# Side-chain changes in a nanobody against a Bacillales stress responsive protein

The target was a stress responsive protein from Bacillales.

Target sequence: MNTSNIKHMVVFKLHGGKNNANAEQFLKISEEELTTIPGVEQFEVLRQVSAKADYDYGFSMVFANQAAYEAYNNHPVHTQYVAERWMKEVSSFQEIDFQIFE

Starting nanobody (numbered sequentially, not by an antibody scheme): QWQLVESGGGLVQAGGSLRLSCTASGFLLRKAPTGWYRQTAGNEREWVAFITPDGRTDYADSVKGRFTISRDNAKNTVYLQMNSLKPEDTAVYYCAALDLKTSPGFHWGQGTPVTVSS

Predicted structure:
């Protein structure tokens, strides 16, 4: 990862928290759909292991630069995914975007 | 400040109708995915309906055919028309808009209670 790369992270809860019976399917479908978008690199599905945090899951991915991130954010597949899946199943979330600190 | 204010809730008999309104200030609803959610005591909020910036809509199976979401861009307002109401529709109804830019997250209204009596 170089200094222009953006590490895009989102941490979230699903409705019902860790007891959500559809959590595995939501995570699998999310990875399947979002990784079809050009520019998505190093996609990871993450589980919370801290007792200090209020989010149960996370996604992380890397974009080459700001333009690639903006193209992802505006991509029709991403827009469809947000409307059809995220809006229905996610109860709260936070986005966290990093670049390498020189 | 980004604010959402719901109105139009109340007490109605089964089979009746209500129209909920959600008016935004500080941002344009036509630019954000917007939805209605509801919550009963002791349970988590559940999704009811959404409308996208380009006008696509979808509904939870439990309300499909009875509820209609719509948006009036001139009034910066989203509506939920609820018809053929049932006692199980009793809940506090919340409007939410999804911000993916300035303050990422759901922006929630305060909620409007709906009671459907049998």
């Amino acid at each position: 990862m170089n200094t222009s790369n953006i590490k895009h992270m989102v941490v979230f809860k699903l409705h019902g928290g860790k007891n959500n019976a559809n959590a595995e399917q939501f995570l699998k479908i999310s990875e399947e759909e979002l990784t079809t978008i050009p520019g998505v690199e190093q996609f990871e599905v993450l589980r919370q292991v801290s007792a200090k945090a209020d989010y149960d899951y996370g996604f992380s991915m890397v974009f080459a630069n700001q333009a690639a991130y903006e193209a992802y954010n505006n991509h029709p597949v991403h827009t469809q995914y947000v409307a059809e899946r995220w809006m229905k199943e996610v109860s709260s979330f936070q986005e966290i975007d990093f670049q390498i600190f020189e | 400040q980004w604010q959402l204010v719901e109105s139009g809730g109340g007490l109605v008999q089964a089979g009746g109708s209500l129209r909920l309104s959600c008016t935004a200030s500080g941002f344009l609803l036509r630019k954000a995915p917007t939805g209605w959610y509801r919550q009963t005591a002791g349970n988590e909020r559940e999704w009811v309906a959404f409308i996208t910036p380009d006008g696509r809509t979808d509904y939870a199976d439990s309300v499909k055919g009875r509820f209609t979401i719509s948006r009036d861009n001139a009034k910066n307002t989203v509506y939920l028309q609820m018809n053929s109401l049932k006692p199980e529709d009793t809940a506090v109804y919340y409007c939410a808009a999804l911000d993916l830019k300035t303050s990422p997250g759901f922006h929630w209204g305060q909620g409007t209670p709906v009671t459907v009596s049998s």

All structures and outcomes described here were computed rather than measured.

## D58S and F106E

The first mutant combined D58S in CDR2 with F106E in CDR3. The nanobody's Asp58 had formed a salt bridge with target Lys88 while lying near the like charge of Glu84, and its Phe106 had rested against target Met87, Val90, Ser91 and Phe93. Predicted binding was reduced, and the starting design remained the parent sequence. The mutant could not be placed reliably on the target. A carboxylate probably suited the largely hydrophobic patch poorly, although removing the salt bridge may also have contributed.

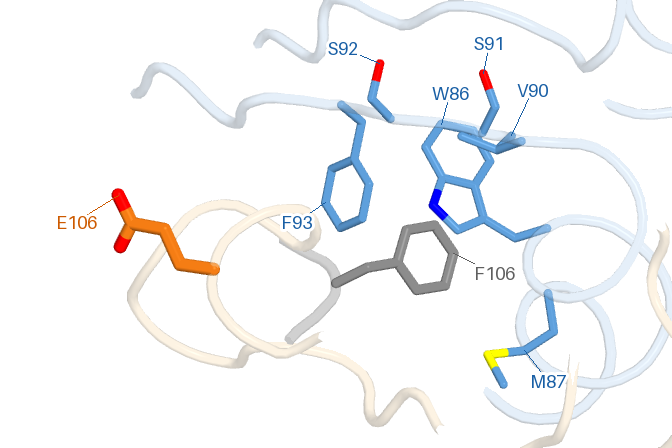
F106E, overlaid on the parent's pose, with the old side chain in gray, the new one in orange and target residues, including Met87, Val90 and Phe93, in blue. Here and below, any dashes link polar atoms that lie close in one sampled model; the discussion ignores those that don't recur across predictions.

## G105K

G105K placed a long, positively charged side chain in CDR3, where Gly105 had only grazed target Phe93. Predicted binding was essentially unchanged, and glycine was retained. Lys105 made equally little contact. Elsewhere, nanobody Leu98 reached target Val82 and nanobody Lys101 formed a hydrogen bond with target Asn74, without net benefit.

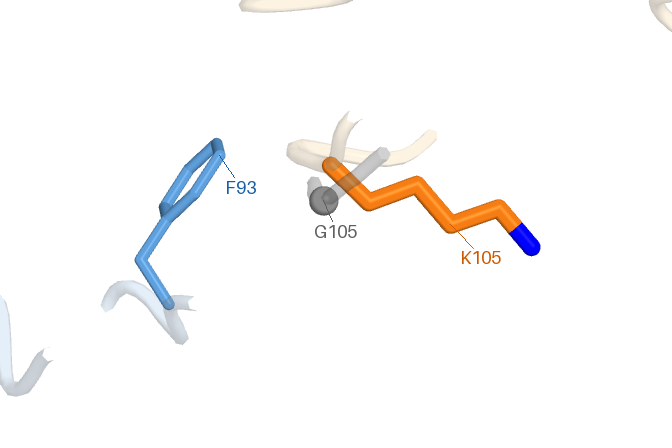
G105K beside target Phe93.

## D58I and P104A

D58I replaced the aspartate paired with target Lys88, and P104A replaced the CDR3 proline that lay against target Glu95. This mutant underperformed in silico and was set aside. No dependable binding geometry emerged. Both mutants lacking Asp58 had now fared poorly, consistent with a useful salt bridge, but each carried a second change, and here alanine might have loosened the loop.

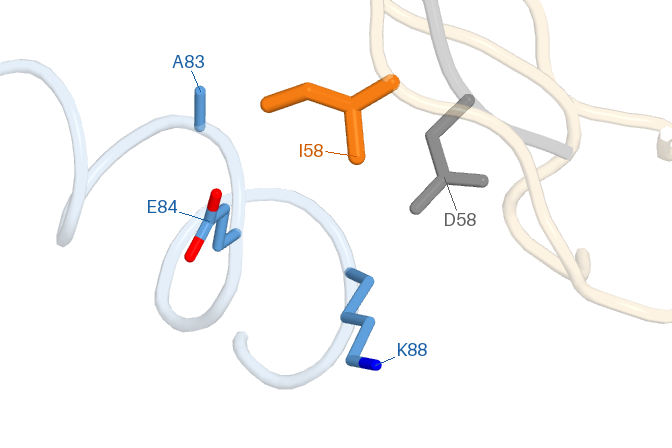
D58I with target Ala83, Glu84 and Lys88.

## G105S

G105S introduced a small hydroxyl-bearing side chain at the CDR3 glycine that skirted target Phe93. The mutant was predicted to bind more tightly and became the parent sequence. Ser105 itself still made little contact, although nanobody Phe50 gained packing against target Met87. The benefit may have been indirect, since serine restricts the backbone more than glycine does while adding little bulk.

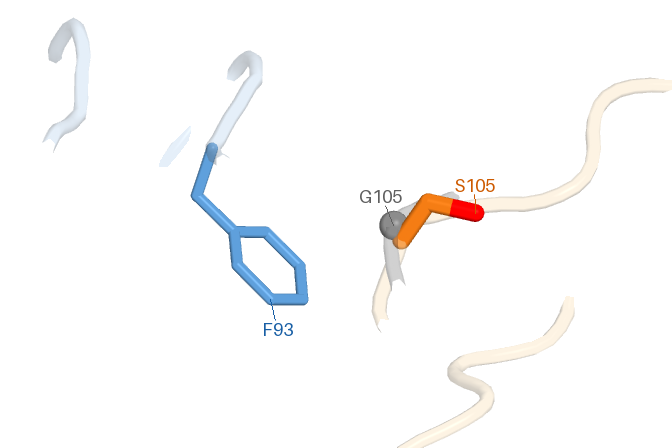
G105S beside target Phe93.

## F106M

F106M exchanged an aromatic ring for a flexible thioether chain. In the new parent, Phe106 had contacted target Trp86, Met87, Val90 and Phe93. Predicted binding was sharply reduced, and the change was discarded. The modelled complex was too uncertain for contacts to be assigned. Because methionine is also nonpolar, the result suggested that this patch needed the shape and rigidity of a ring as well as hydrophobicity.

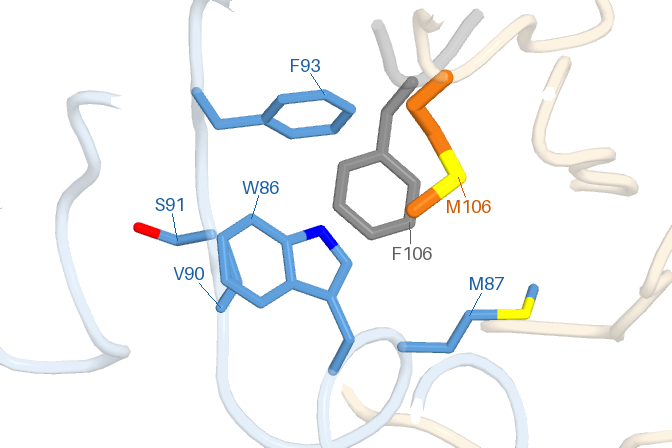
F106M among target Trp86, Met87, Val90, Ser91 and Phe93.

## S105Y

S105Y put a large aromatic residue in place of the serine at the edge of target Phe93. The mutant was predicted to bind more weakly, so serine stayed. Tyr105 gained no substantial contact. Nanobody Pro33 and Thr52 now met target Ala83, but Phe50 parted from target Met87 and Leu100 from target Val82. The extra bulk appeared to rearrange packing elsewhere without contributing any itself.

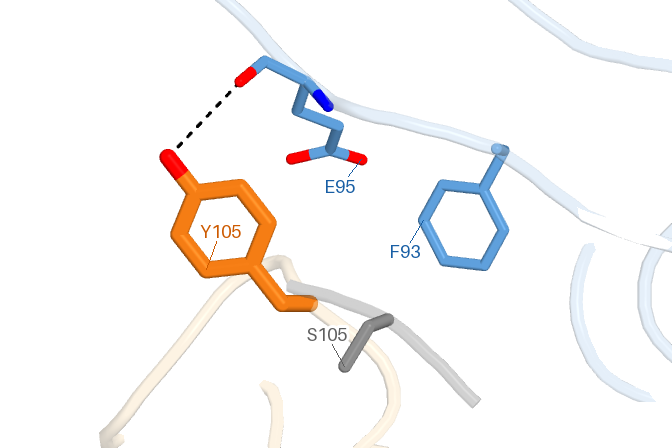
S105Y with target Phe93 and Glu95.

## D99T

D99T removed a negative charge from CDR3, where Asp99 had only marginal contact with target Phe93. The change was predicted to destabilize the complex severely and was not kept. The nanobody no longer had a well-defined placement. Direct contacts did not explain the loss; one possibility was that the aspartate maintained the loop shape that presented its neighbours, Leu98 and Leu100.

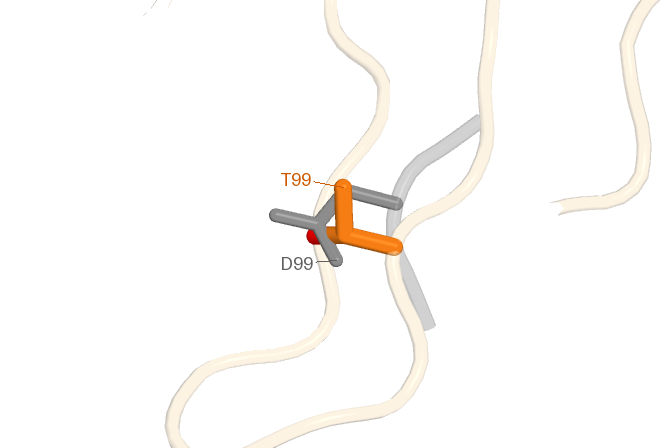
D99T, with no target residue near enough to be drawn.

## F50I

F50I substituted a smaller, branched side chain for the CDR2 phenylalanine that covered target Ala83, Met87 and Lys88. Predicted binding improved, and F50I joined G105S in the parent sequence. Ile50 kept the contacts with Met87 and Lys88, and framework Glu44 settled against target His15. Target Glu84 lost both its salt bridge with nanobody Arg56 and its unfavorable proximity to nanobody Asp58. A compact hydrophobic residue may have fitted more comfortably against this helix.

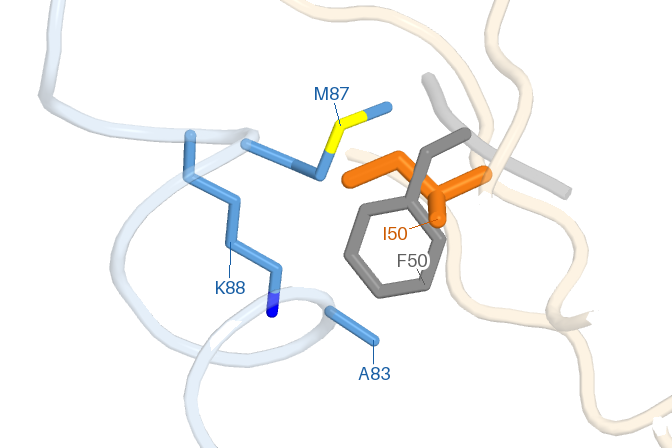
F50I against target Ala83, Met87 and Lys88.

## F106W

F106W enlarged the CDR3 ring that sat on target Met87, Val90 and Phe93. The mutant underperformed its parent in silico and was dropped. Trp106 retained Met87 and Phe93 but not Val90, and nanobody Leu98, Leu100 and Pro104 lost their respective contacts with target Trp86, Val82 and Glu95. The indole was probably too large to fit without displacing the loop, a cost that the return of the Arg56 salt bridge did not offset.

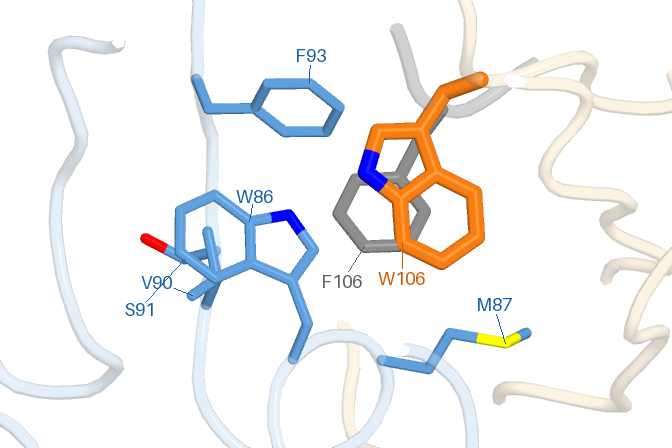
F106W among target Trp86, Met87, Val90, Ser91 and Phe93.

## K101T

K101T shortened the CDR3 lysine that donated a hydrogen bond to target Asn74. Weaker binding was predicted, and lysine was retained. Thr101 only brushed target Asn73, and the adjacent nanobody Leu100 came away from target Phe93. Although threonine can form hydrogen bonds, it presumably lacked the reach to replace this one.

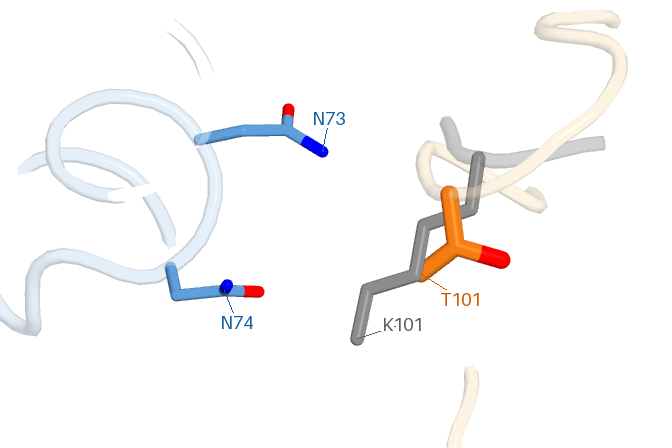
K101T near target Asn73 and Asn74.

## L98W

L98W introduced an indole at the CDR3 leucine that touched target Trp86, Met87 and Phe93. Predicted binding stayed about the same, and the parent sequence was kept. Trp98 formed a hydrogen bond with target Asn73 and contacted His78, Val82, Trp86 and Phe93. However, the nanobody shifted, separating its Pro33 from target Met87 and its Leu100 from target Val82. The gains and losses apparently cancelled.

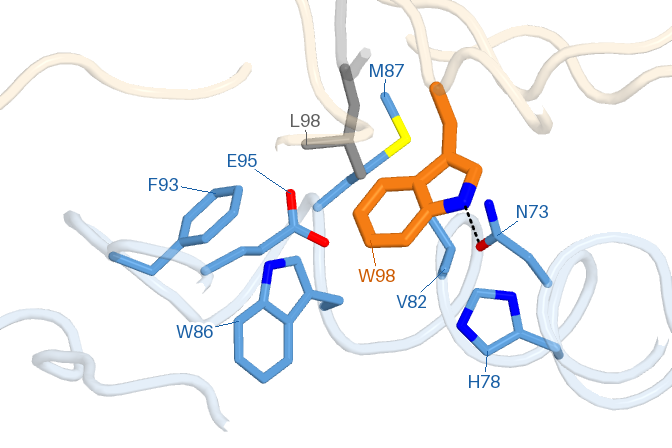
L98W with target residues including Asn73, His78, Val82, Trp86 and Phe93.

## S105L

S105L placed a hydrophobic side chain where Ser105 had made glancing contact with target Phe93. This change was predicted to destabilize the complex and was not adopted. Leu105 scarcely reached target Phe93 and Gln94, while the nanobody moved and CDR3 lost contacts with target Trp86, Phe93 and Asn74. Together with the lysine and tyrosine mutants, this suggested that larger residues forfeited the advantage of serine.

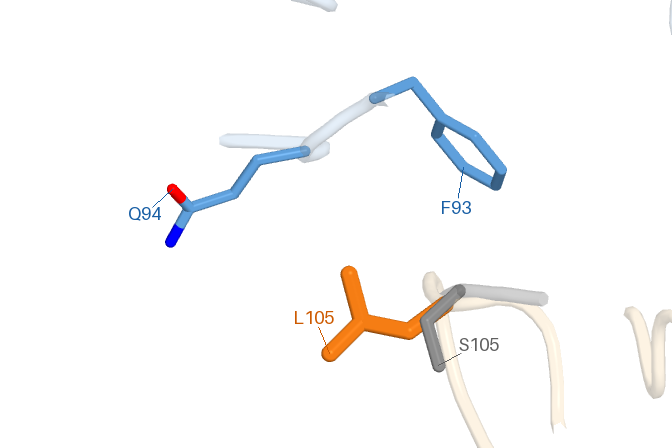
S105L beside target Phe93 and Gln94.

## L98W and P104V

L98W was next paired with P104V. In the parent, Leu98 lay against target Trp86, Met87 and Phe93, and Pro104 against target Glu95. Predicted binding was reduced, and neither change was carried forward. The nanobody again shifted, with Trp98 making the same contacts as in the single mutant, while Val104 found no consistent partner. Since L98W alone had been neutral, valine was the likelier cause, perhaps because its branched side chain fitted poorly beside the target strand.

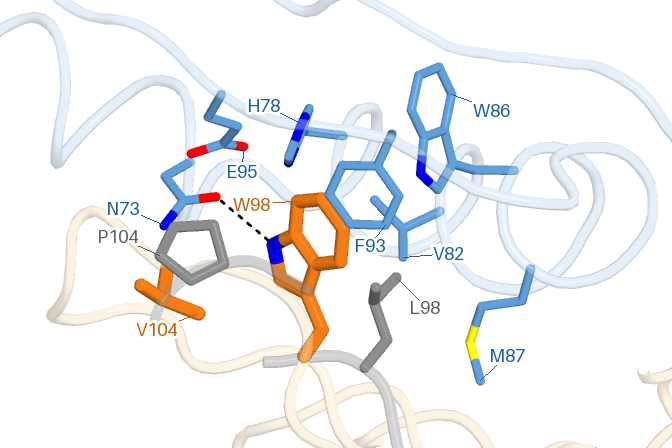
L98W and P104V with target residues including His78, Trp86, Phe93 and Glu95.

## P104H

P104H replaced the proline resting on target Glu95 with histidine. The mutant performed much like its parent in silico and was not retained. Unlike proline, histidine has a backbone amide hydrogen, and His104 formed a main-chain hydrogen bond with the backbone of Glu95. That gain may have been balanced by losses at nanobody Leu98, Leu100 and Lys101, which released target Trp86, Phe93 and Asn74, respectively.

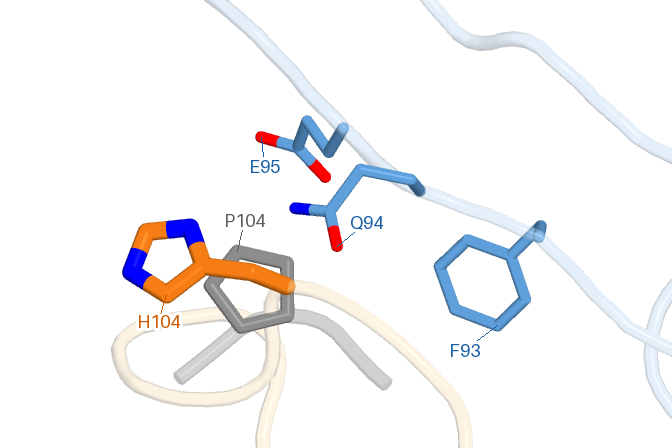
P104H alongside target Phe93, Gln94 and Glu95.

## G35V

G35V added a small hydrophobic side chain in CDR1, where Gly35 had hardly touched target Met87. There was no appreciable difference in predicted binding, so glycine remained. Val35 packed against Met87, and nanobody Ile50 traded target Lys88 for Ala83, while Leu100 traded target Phe93 for His78 and Thr79. Filling this space seemed mainly to redistribute the packing.

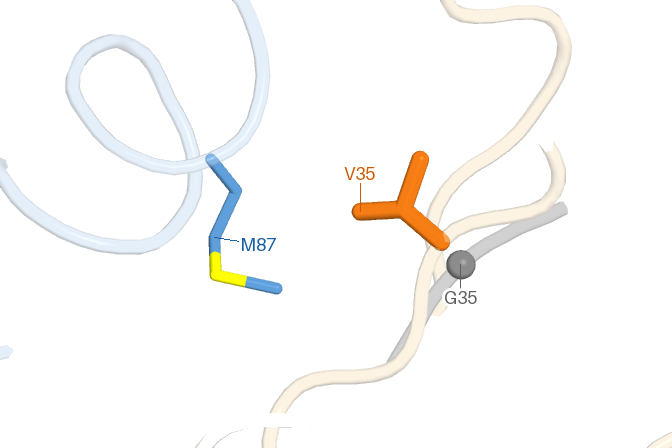
G35V beside target Met87.

## P33T and L98G

P33T in CDR1 was combined with L98G in CDR3. Both original residues had contacted target Met87, and Leu98 had also touched target Trp86 and Phe93. The mutant was predicted to bind far more weakly and was rejected. It yielded no trustworthy arrangement of the complex. Deleting the leucine side chain plausibly left a hydrophobic gap and a more mobile loop, but its effect could not be separated from that of P33T.

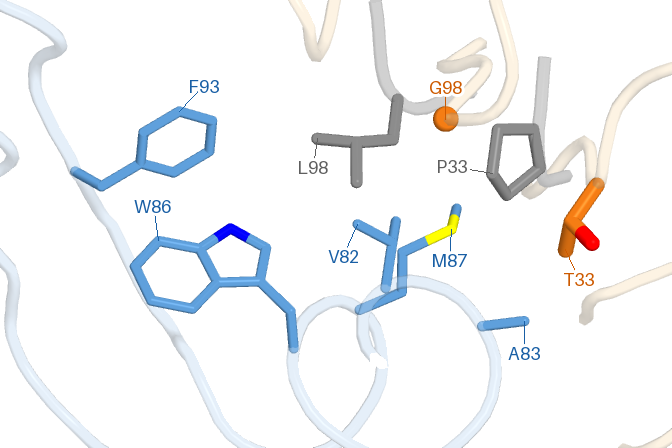
P33T and L98G with target Val82, Ala83, Trp86, Met87 and Phe93.

## P33F and P104S

P33F and P104S replaced the prolines that had touched target Met87 and Glu95, respectively. Predicted binding was greatly improved, and both changes entered the parent sequence. Phe33 spread across Thr79, Val82, Ala83 and Met87 on the target's helical surface. Ser104 formed hydrogen bonds with target Gln94 through both its side chain and its backbone, and paired with the backbone of target Glu95. Nanobody Leu100 moved from target Phe93 to His78. The broad ring seemed to suit the largely nonpolar helix face and the small polar residue the strand, but neither change was tested alone, so the gain belonged to the pair.

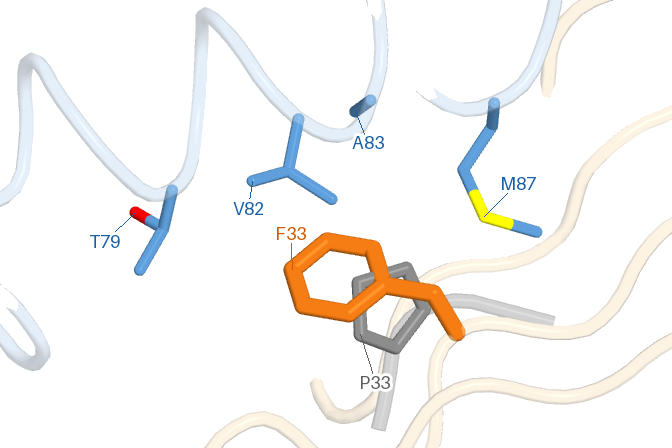
P33F against target Thr79, Val82, Ala83 and Met87.

## L100S and F106Y

L100S and F106Y each brought a hydroxyl group into CDR3. Leu100 had packed against target His78 and Val82, with its backbone hydrogen-bonded to Asn73, while Phe106 had occupied the target patch formed by Trp86, Met87, Val90, Ser91 and Phe93. The mutant underperformed in silico, leaving the parent sequence in place. Ser100 added a side-chain hydrogen bond to Asn73 but lost the leucine's packing. Tyr106 kept the ring contacts and formed hydrogen bonds with the backbone of target Trp86 and Val90. The new bonds may not have repaid the lost packing and the cost of removing polar groups from water, although the two changes could not be assessed separately.

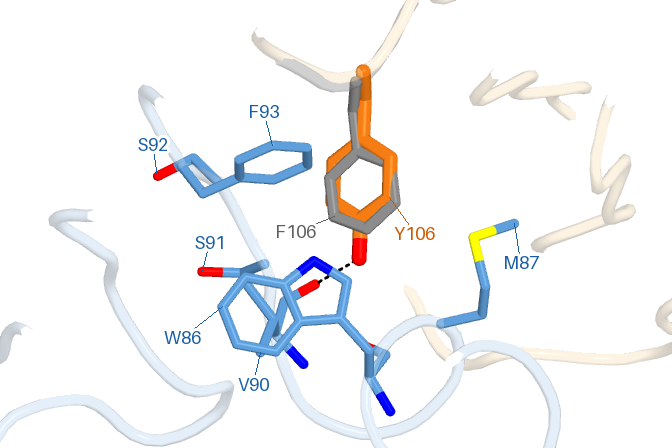
F106Y among target residues including Trp86, Met87, Val90 and Phe93.

## The design carrying P33F, F50I, P104S and G105S

The best design overall carried P33F, F50I, P104S and G105S, and was predicted to bind far more tightly than the starting nanobody, with a confidently modelled interface.

Final sequence: QWQLVESGGGLVQAGGSLRLSCTASGFLLRKAFTGWYRQTAGNEREWVAIITPDGRTDYADSVKGRFTISRDNAKNTVYLQMNSLKPEDTAVYYCAALDLKTSSSFHWGQGTPVTVSS

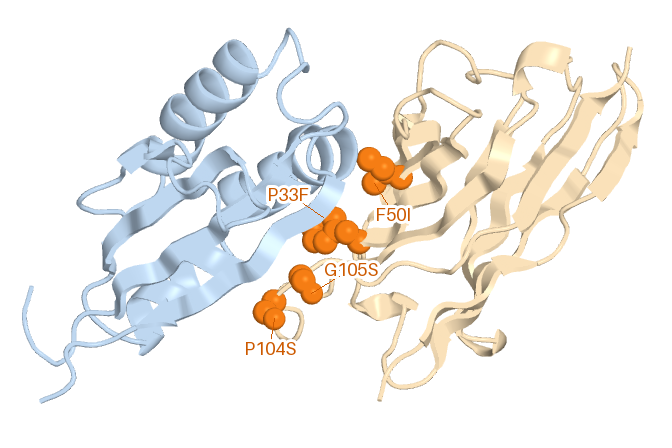
The whole final complex, with the target in pale blue, the nanobody in pale orange and the side chains that differ from the start as orange spheres.

The predictions favored a binder that covered the hydrophobic surface around target Met87 and Phe93 with side chains of matching size. Phenylalanine was preferred at nanobody position 106, over both methionine and tryptophan. Position 98 accepted leucine or tryptophan, and isoleucine outperformed phenylalanine at 50. Phe33 and Leu100 extended the packing along the target helix between His78 and Met87, although the evidence for each came from paired changes.

Around this core, the predictions favored polar groups able to reach specific partners. Ser104, introduced together with Phe33, bonded to the target strand at Gln94 and Glu95, and Asp58 paired with target Lys88. Lysine was better than threonine at 101, although its bond to target Asn74 did not appear in every model. Asp99 and Ser105 mattered despite minimal contact, possibly by shaping CDR3. Framework Tyr37 and Trp47 met target Met87 and Lys88, and framework Glu44 and Arg45 met the target loop at His15 and Gly16, but none of these was varied.

The computed outcomes argued against removing or enlarging the ring at 106, placing bulky residues at 105 and exchanging Asp99 for threonine. Less directly, they also argued against valine at 104, loss of Asp58 and removal of the hydrophobic side chains at 98 or 100. Additional hydrogen bonds or salt bridges did not reliably improve predicted binding when existing packing was lost in exchange.